User: How does a nanobody grip a helical surface where greasy side chains lie among charged ones? The target is a DUF1330 domain-containing protein from the Terrabacteria group.

Target sequence: MALAIVTWDLPPQEKMEAYNEQARTEWIPAVVRQPGVKEFRGLRNAFHASPHVMSITEYDSLASALKFIETEDFARVMEGLRAAGCTNITVQLWDVSPVIPEPIRPGG

Starting nanobody: QVQLQESGGGLVQAGGSLRLSCTTSGLTSNIPEVSWFRQAPGEEREFVGAISLKDGSTDYADSVKGRFTISRDNAKNTFYLQMNSLKTEDTAVYYCAALYISTSESEPSYFYWGQGTQVTVSS

Reply: It has to cover exposed hydrocarbon while leaving the charges access to water or a partner. Every structure and binding effect discussed here is a computational prediction, not a measurement. Residues are numbered sequentially along each chain, without an antibody numbering scheme.

User: The binder's Tyr110, in CDR3, makes no lasting contact with the target. Is predicted binding impaired by Tyr110Gln?

Reply: Not at all; it's predicted to be greatly enhanced, and this becomes the working design. Gln110 makes no lasting contact either, but the backbone of the binder's Ile101 gains a hydrogen bond to the target's Arg24. The effect may be indirect, through the shape of CDR3.

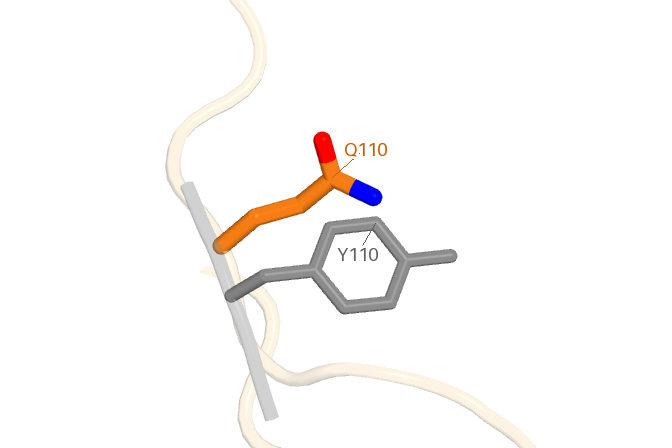
Tyr110Gln, with the old side chain gray, the new one orange and no target residue (blue in these close-ups) near enough to draw. Here and below, any dashes link polar atoms that lie close in one sampled model; the text goes by what most predictions agree on, which may be fewer bonds.

User: The binder's Pro32, in CDR1, rests against the target's Arg24 and Thr25. Its Glu33 meets target Pro29 and forms a salt bridge with Arg33, while its Leu99, in CDR3, lies against target Pro29 and Val32. Describe how Pro32Tyr+Glu33Gln+Leu99Val binds compared with the working design.

Reply: It is predicted to bind far more weakly. No reliable binding arrangement emerges, and with three simultaneous edits, none can be singled out.

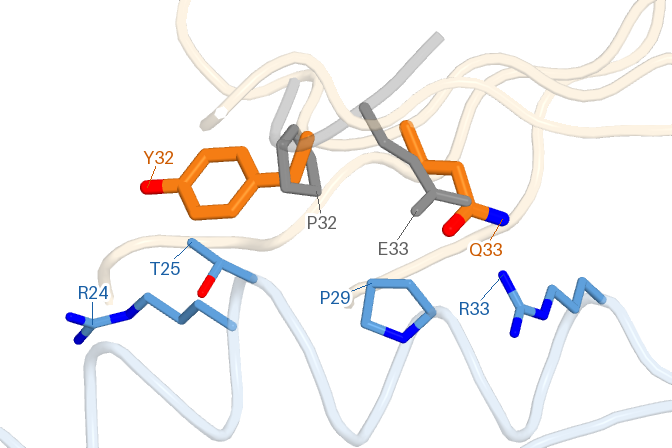
Pro32Tyr and Glu33Gln beside the target's Arg24, Thr25, Pro29 and Arg33.

User: Suppose only Leu99Phe were present, replacing the leucine against the target's Pro29 and Val32. Would this be a poorer binder?

Reply: Yes, a much poorer one by prediction, with no dependable placement on the target. Phenylalanine is hydrophobic too, so its broad, rigid ring may simply not fit the space.

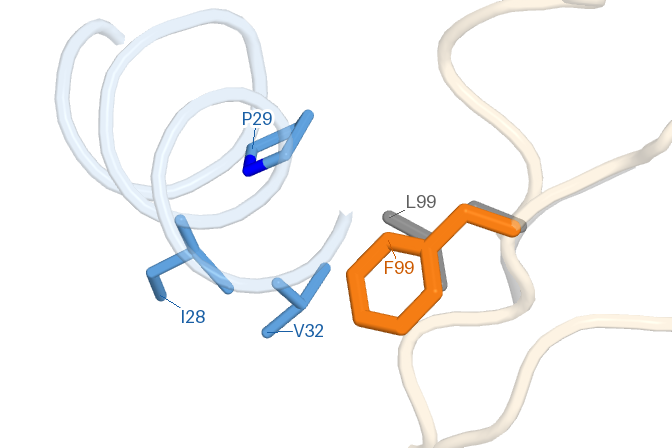
Leu99Phe with the target's Ile28, Pro29 and Val32.

User: Would ordering Leu99Asp, at that same contact with the target's Pro29 and Val32, give me a better binder?

Reply: No, a far worse one is expected, and its position on the target is uncertain. Burying a carboxylate against hydrocarbon probably strips away its water and offers nothing in return.

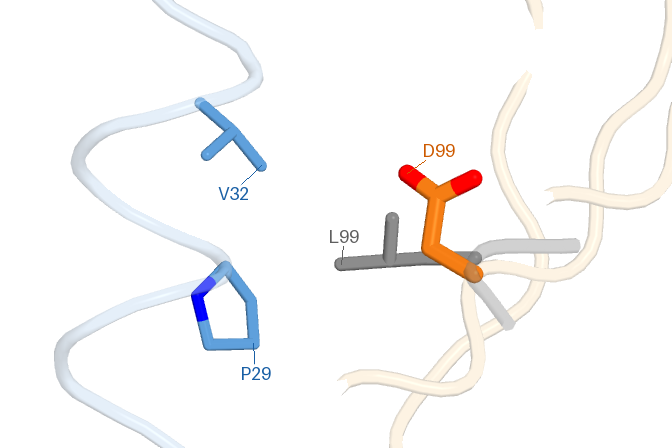
Leu99Asp with the target's Pro29 and Val32.

User: The binder's Ser102, in CDR3, just grazes the target's Arg24. Does Ser102Asp impair binding?

Reply: Yes, predicted binding is impaired. Asp102 forms no stable contact, despite the nearby positive charge. The backbone hydrogen bond to target Arg24 now comes from binder Ser29 instead of Ile101, and binder Phe111 loses contact with target Arg33, suggesting that CDR3 shifts.

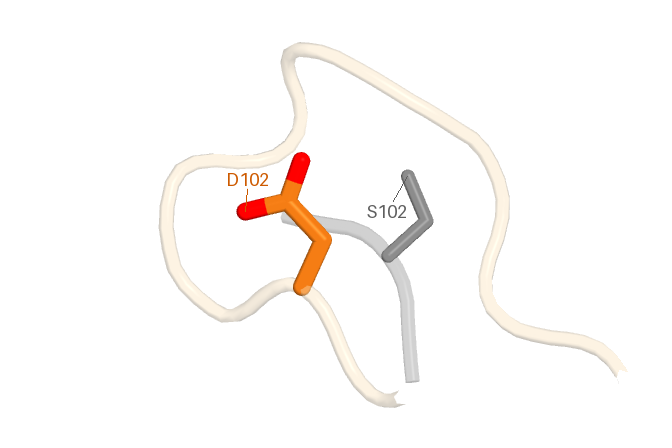
Ser102Asp, with no target residue near enough to draw.

User: The binder's Pro32 lies against target Arg24 and Thr25. In CDR3, Thr103 brushes target Arg24, and Phe111 covers target Val32 and Arg33. How does Pro32Tyr+Thr103Ser+Phe111Tyr compare with the working design?

Reply: It binds more weakly in the prediction. Tyr32 keeps both contacts, Ser103 has no steady one, and Tyr111 retains only target Val32. Binder Lys54 trades its salt bridge with target Glu21 for contact with Thr25. Binder Glu33 also leaves target Pro29, and binder Ile101 loses its hydrogen bond. These scattered losses may explain the decline, but don't identify the responsible edit.

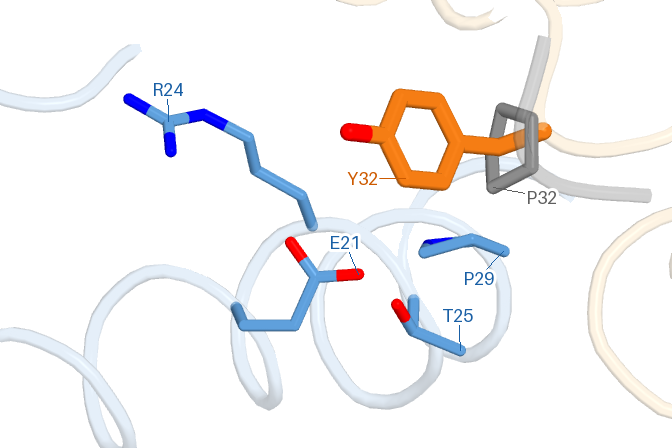
Pro32Tyr among the target's Glu21, Arg24, Thr25 and Pro29.

User: The binder's Ile101 nestles against target Arg24, Ile28 and Pro29, with its backbone hydrogen-bonded to Arg24. Would Ile101Gln make it a poorer binder?

Reply: Yes, a poorer one is predicted. Gln101 still lies along target Arg24 and hydrogen-bonds to that residue's backbone, but loses Ile28 and Pro29. A polar amide seems a poor substitute for hydrocarbon over this patch.

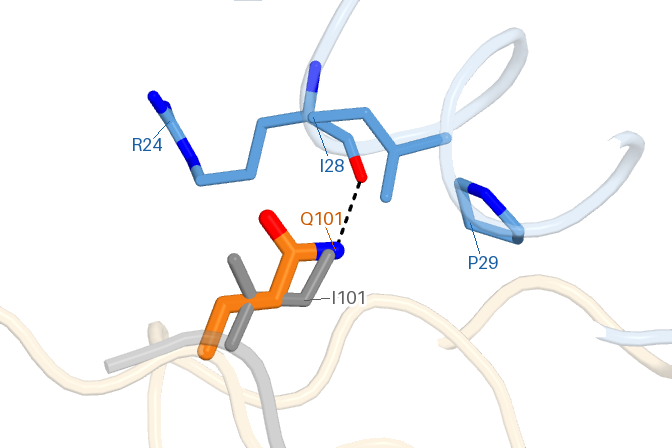
Ile101Gln with the target's Arg24, Ile28 and Pro29.

User: In CDR1, Ile31 has no lasting target contact, while Glu33 meets target Pro29 and pairs with Arg33. Binder Ile101 covers target Arg24, Ile28 and Pro29. Would ordering Ile31Thr+Glu33Asp+Ile101Leu give me a better binder?

Reply: Yes, a better one by prediction, and it becomes the working design. Thr31 stays out of contact, and Asp33 only skims target Pro29, without the salt bridge. Leu101 keeps the backbone hydrogen bond and contacts with target Arg24 and Ile28. The binder's framework Glu44 gains a hydrogen bond to the backbone of target Gly36. No single edit can take the credit, but that salt bridge appears dispensable.

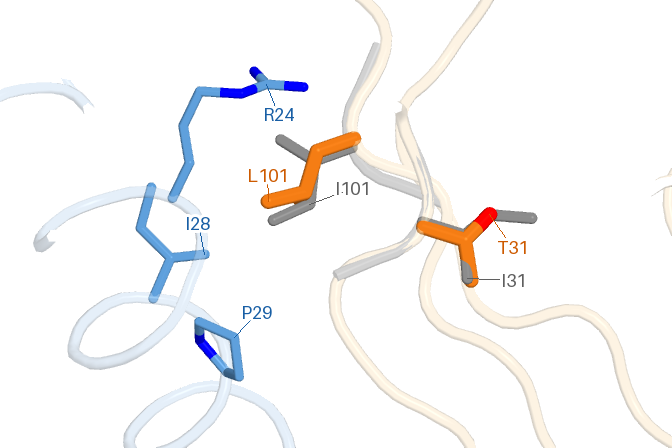
Ile101Leu and Ile31Thr, with the target's Arg24, Ile28 and Pro29.

User: The binder's Leu99 still sits against target Pro29 and Val32. Is binding impaired by Leu99Ile?

Reply: Yes, the prediction is that it's impaired. Ile99 only brushes target Val32, although binder Asn30 gains a hydrogen bond to target Arg24. Isoleucine has leucine's atoms but branches nearer the backbone, so shape probably matters as well as greasiness.

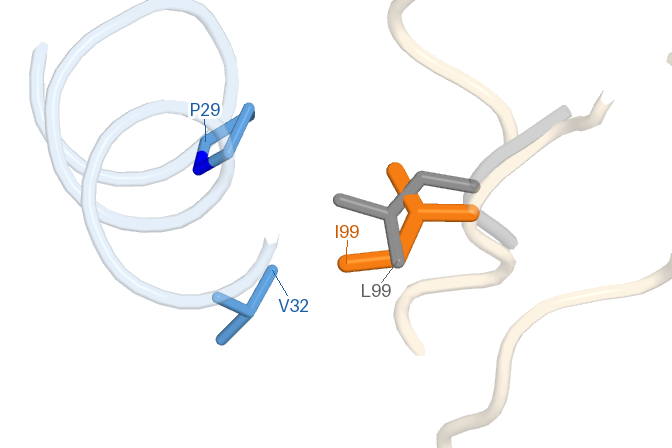
Leu99Ile with the target's Pro29 and Val32.

User: The binder's Pro32 now contacts target Thr25 and Pro29. Describe how Pro32Ile binds compared with the working design.

Reply: It is predicted to bind more tightly and is carried forward as the working design. Ile32 lies against target Arg24 and Thr25. Replacing proline's constrained ring with a branched hydrocarbon may let CDR1 settle more comfortably against the helix.

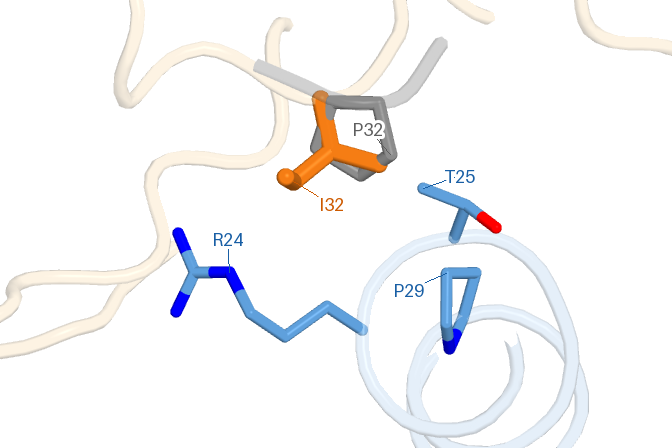
Pro32Ile with the target's Arg24, Thr25 and Pro29.

User: The binder's Lys54, in CDR2, lies against target Glu21 and forms a salt bridge with it. Suppose Lys54Asn were present. Would this be a poorer binder?

Reply: No, it's expected to be about as good, and the working design keeps lysine. Asn54 hydrogen-bonds to target Glu21, and binder Glu44 gains contact with target Pro35. The charge pair may be worth little because water competes for both partners.

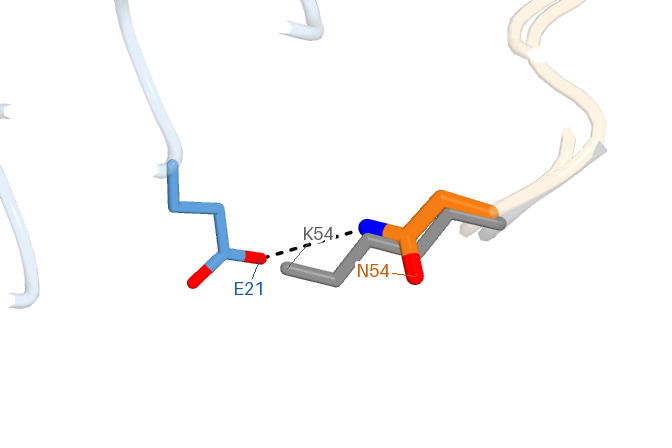
Lys54Asn with the target's Glu21.

User: Binder Ile32 contacts target Arg24 and Thr25, binder Leu99 contacts target Pro29 and Val32, and binder Leu101 contacts target Arg24 and Ile28. Would ordering Ile32Val+Leu99Asn+Leu101Phe get me a better binder?

Reply: No, a far worse one is predicted, with no trustworthy bound structure. Losing Leu99 is a plausible cause given the earlier designs, but this combination doesn't isolate it.

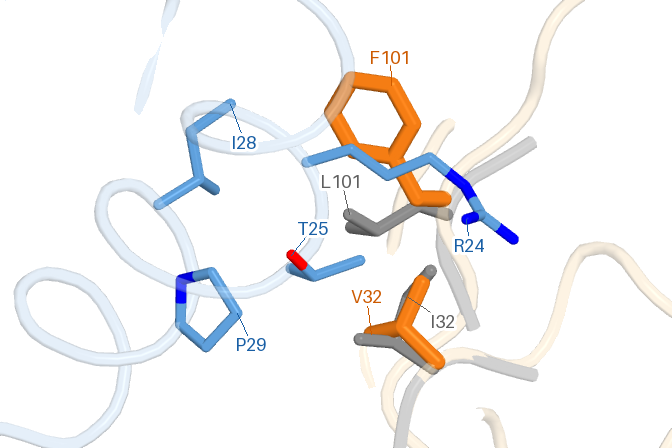
Leu101Phe and Ile32Val with the target's Arg24, Thr25, Ile28 and Pro29.

User: Does Ile32Val alone impair binding, by trimming the side chain against the target's Arg24 and Thr25?

Reply: No, predicted binding is preserved, and isoleucine stays in the working design. The new valine only skims target Arg24 and Pro29, while binder Lys54 gains contact with target Thr25. Isoleucine's advantage over proline may therefore owe more to loop shape than to close packing.

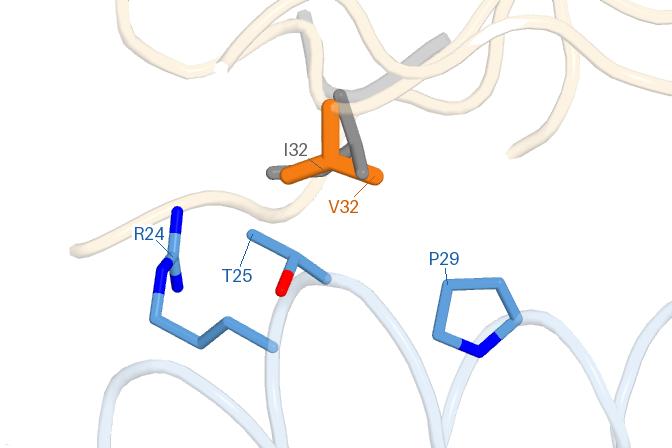
Ile32Val with the target's Arg24, Thr25 and Pro29.

User: How does Lys54Ser, replacing the binder's salt-bridge partner for target Glu21, compare with the working design?

Reply: It is predicted to bind about as well, so the working design stands. Ser54 makes only glancing contact with target Glu21 and Thr25, and binder Glu44 loses its hydrogen bond to target Gly36. Neither that bond nor the salt bridge seems essential.

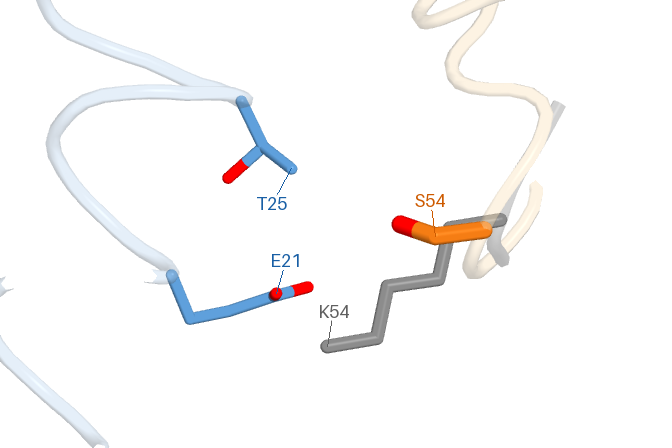
Lys54Ser with the target's Glu21 and Thr25.

User: The binder's Leu101 rests on target Arg24 and Ile28, with a backbone hydrogen bond to Arg24. Would Leu101Trp make it a poorer binder?

Reply: Yes, a poorer one in the model. Trp101 contacts both residues but loses the hydrogen bond, while binder Glu44 picks up target Pro35. The bulky indole may push the loop's backbone out of position.

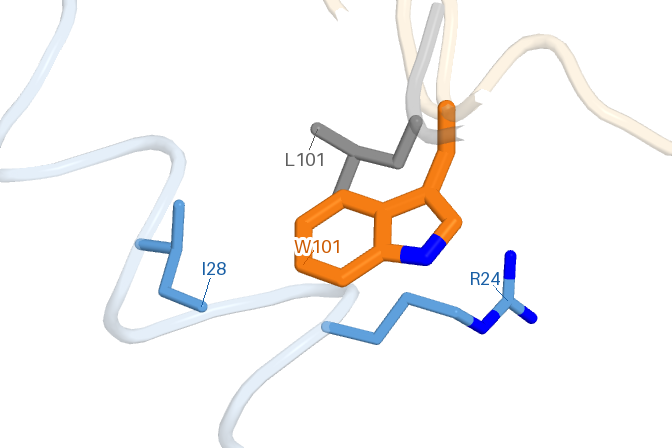
Leu101Trp with the target's Arg24 and Ile28.

User: Would ordering Leu99Val by itself, at the contact with target Pro29 and Val32, give me a better binder?

Reply: No, the prediction is a much worse one. Val99 holds no steady contact with the target. It branches early like isoleucine and is a carbon smaller, so it probably cannot reach the patch.

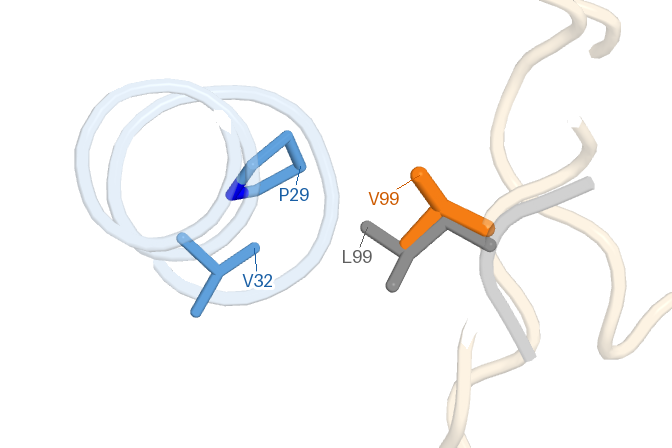
Leu99Val with the target's Pro29 and Val32.

User: The binder's Asn30, in CDR1, grazes target Arg24, its Ile32 lies against target Arg24 and Thr25, and its Gln110 has no lasting contact. Is binding impaired by Asn30Gly+Ile32Pro+Gln110Tyr?

Reply: Yes, severely in the prediction, which finds no convincing way to dock it. Two of these edits reverse earlier gains, which probably contributes, though the glycine's share is unknown.

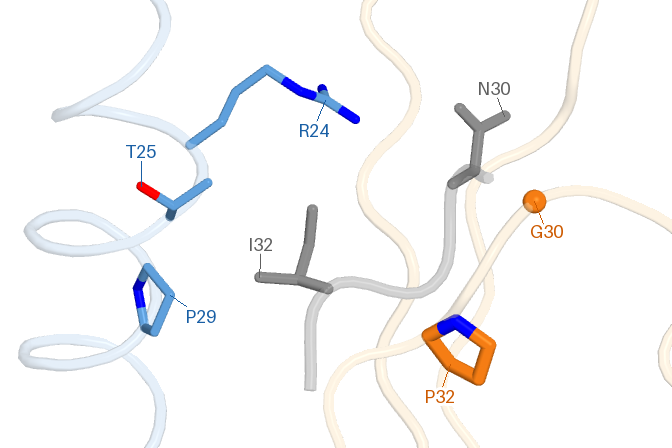
Ile32Pro and Asn30Gly, laid onto the earlier design's pose, with the target's Arg24, Thr25 and Pro29.

User: Which design comes out best overall?

Reply: The one carrying Ile31Thr+Pro32Ile+Glu33Asp+Ile101Leu+Tyr110Gln. It is predicted to bind far better than the starting nanobody, and its interface is modelled with confidence.

Final sequence: QVQLQESGGGLVQAGGSLRLSCTTSGLTSNTIDVSWFRQAPGEEREFVGAISLKDGSTDYADSVKGRFTISRDNAKNTFYLQMNSLKTEDTAVYYCAALYLSTSESEPSQFYWGQGTQVTVSS

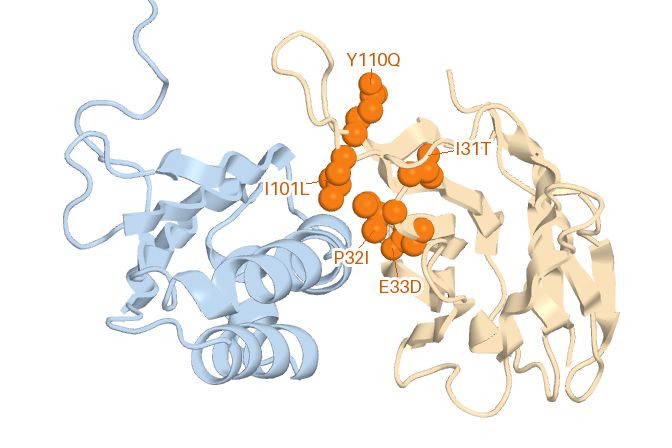
The whole final complex, with the target pale blue, the binder pale orange and side chains that differ from the start as orange spheres.

User: What does this target want from a binder?

Reply: The predictions favor well-fitted aliphatic side chains along the helix running from the target's Arg24 to Arg33. Binder position 99 is the most demanding: leucine covers target Pro29 and Val32, and aromatic, charged or early-branching replacements all fare worse. Position 101 suits leucine or isoleucine against target Arg24 and Ile28, ideally with a backbone hydrogen bond to Arg24; glutamine and tryptophan are best avoided. Binder position 32 favors isoleucine or valine over proline, and position 110 favors glutamine over tyrosine despite having no steady contact.

Around that core, the binder's Phe37, Phe47 and Phe111 lie against target Arg33, and its Asp59 forms salt bridges with target Arg33 and Arg76, though none is changed in isolation. Binder position 54 accepts lysine, asparagine or serine. Adding aspartate at binder position 102 is disfavored even with an arginine nearby. Overall, the predictions favor preserving the hydrophobic fit over pursuing extra charge pairs.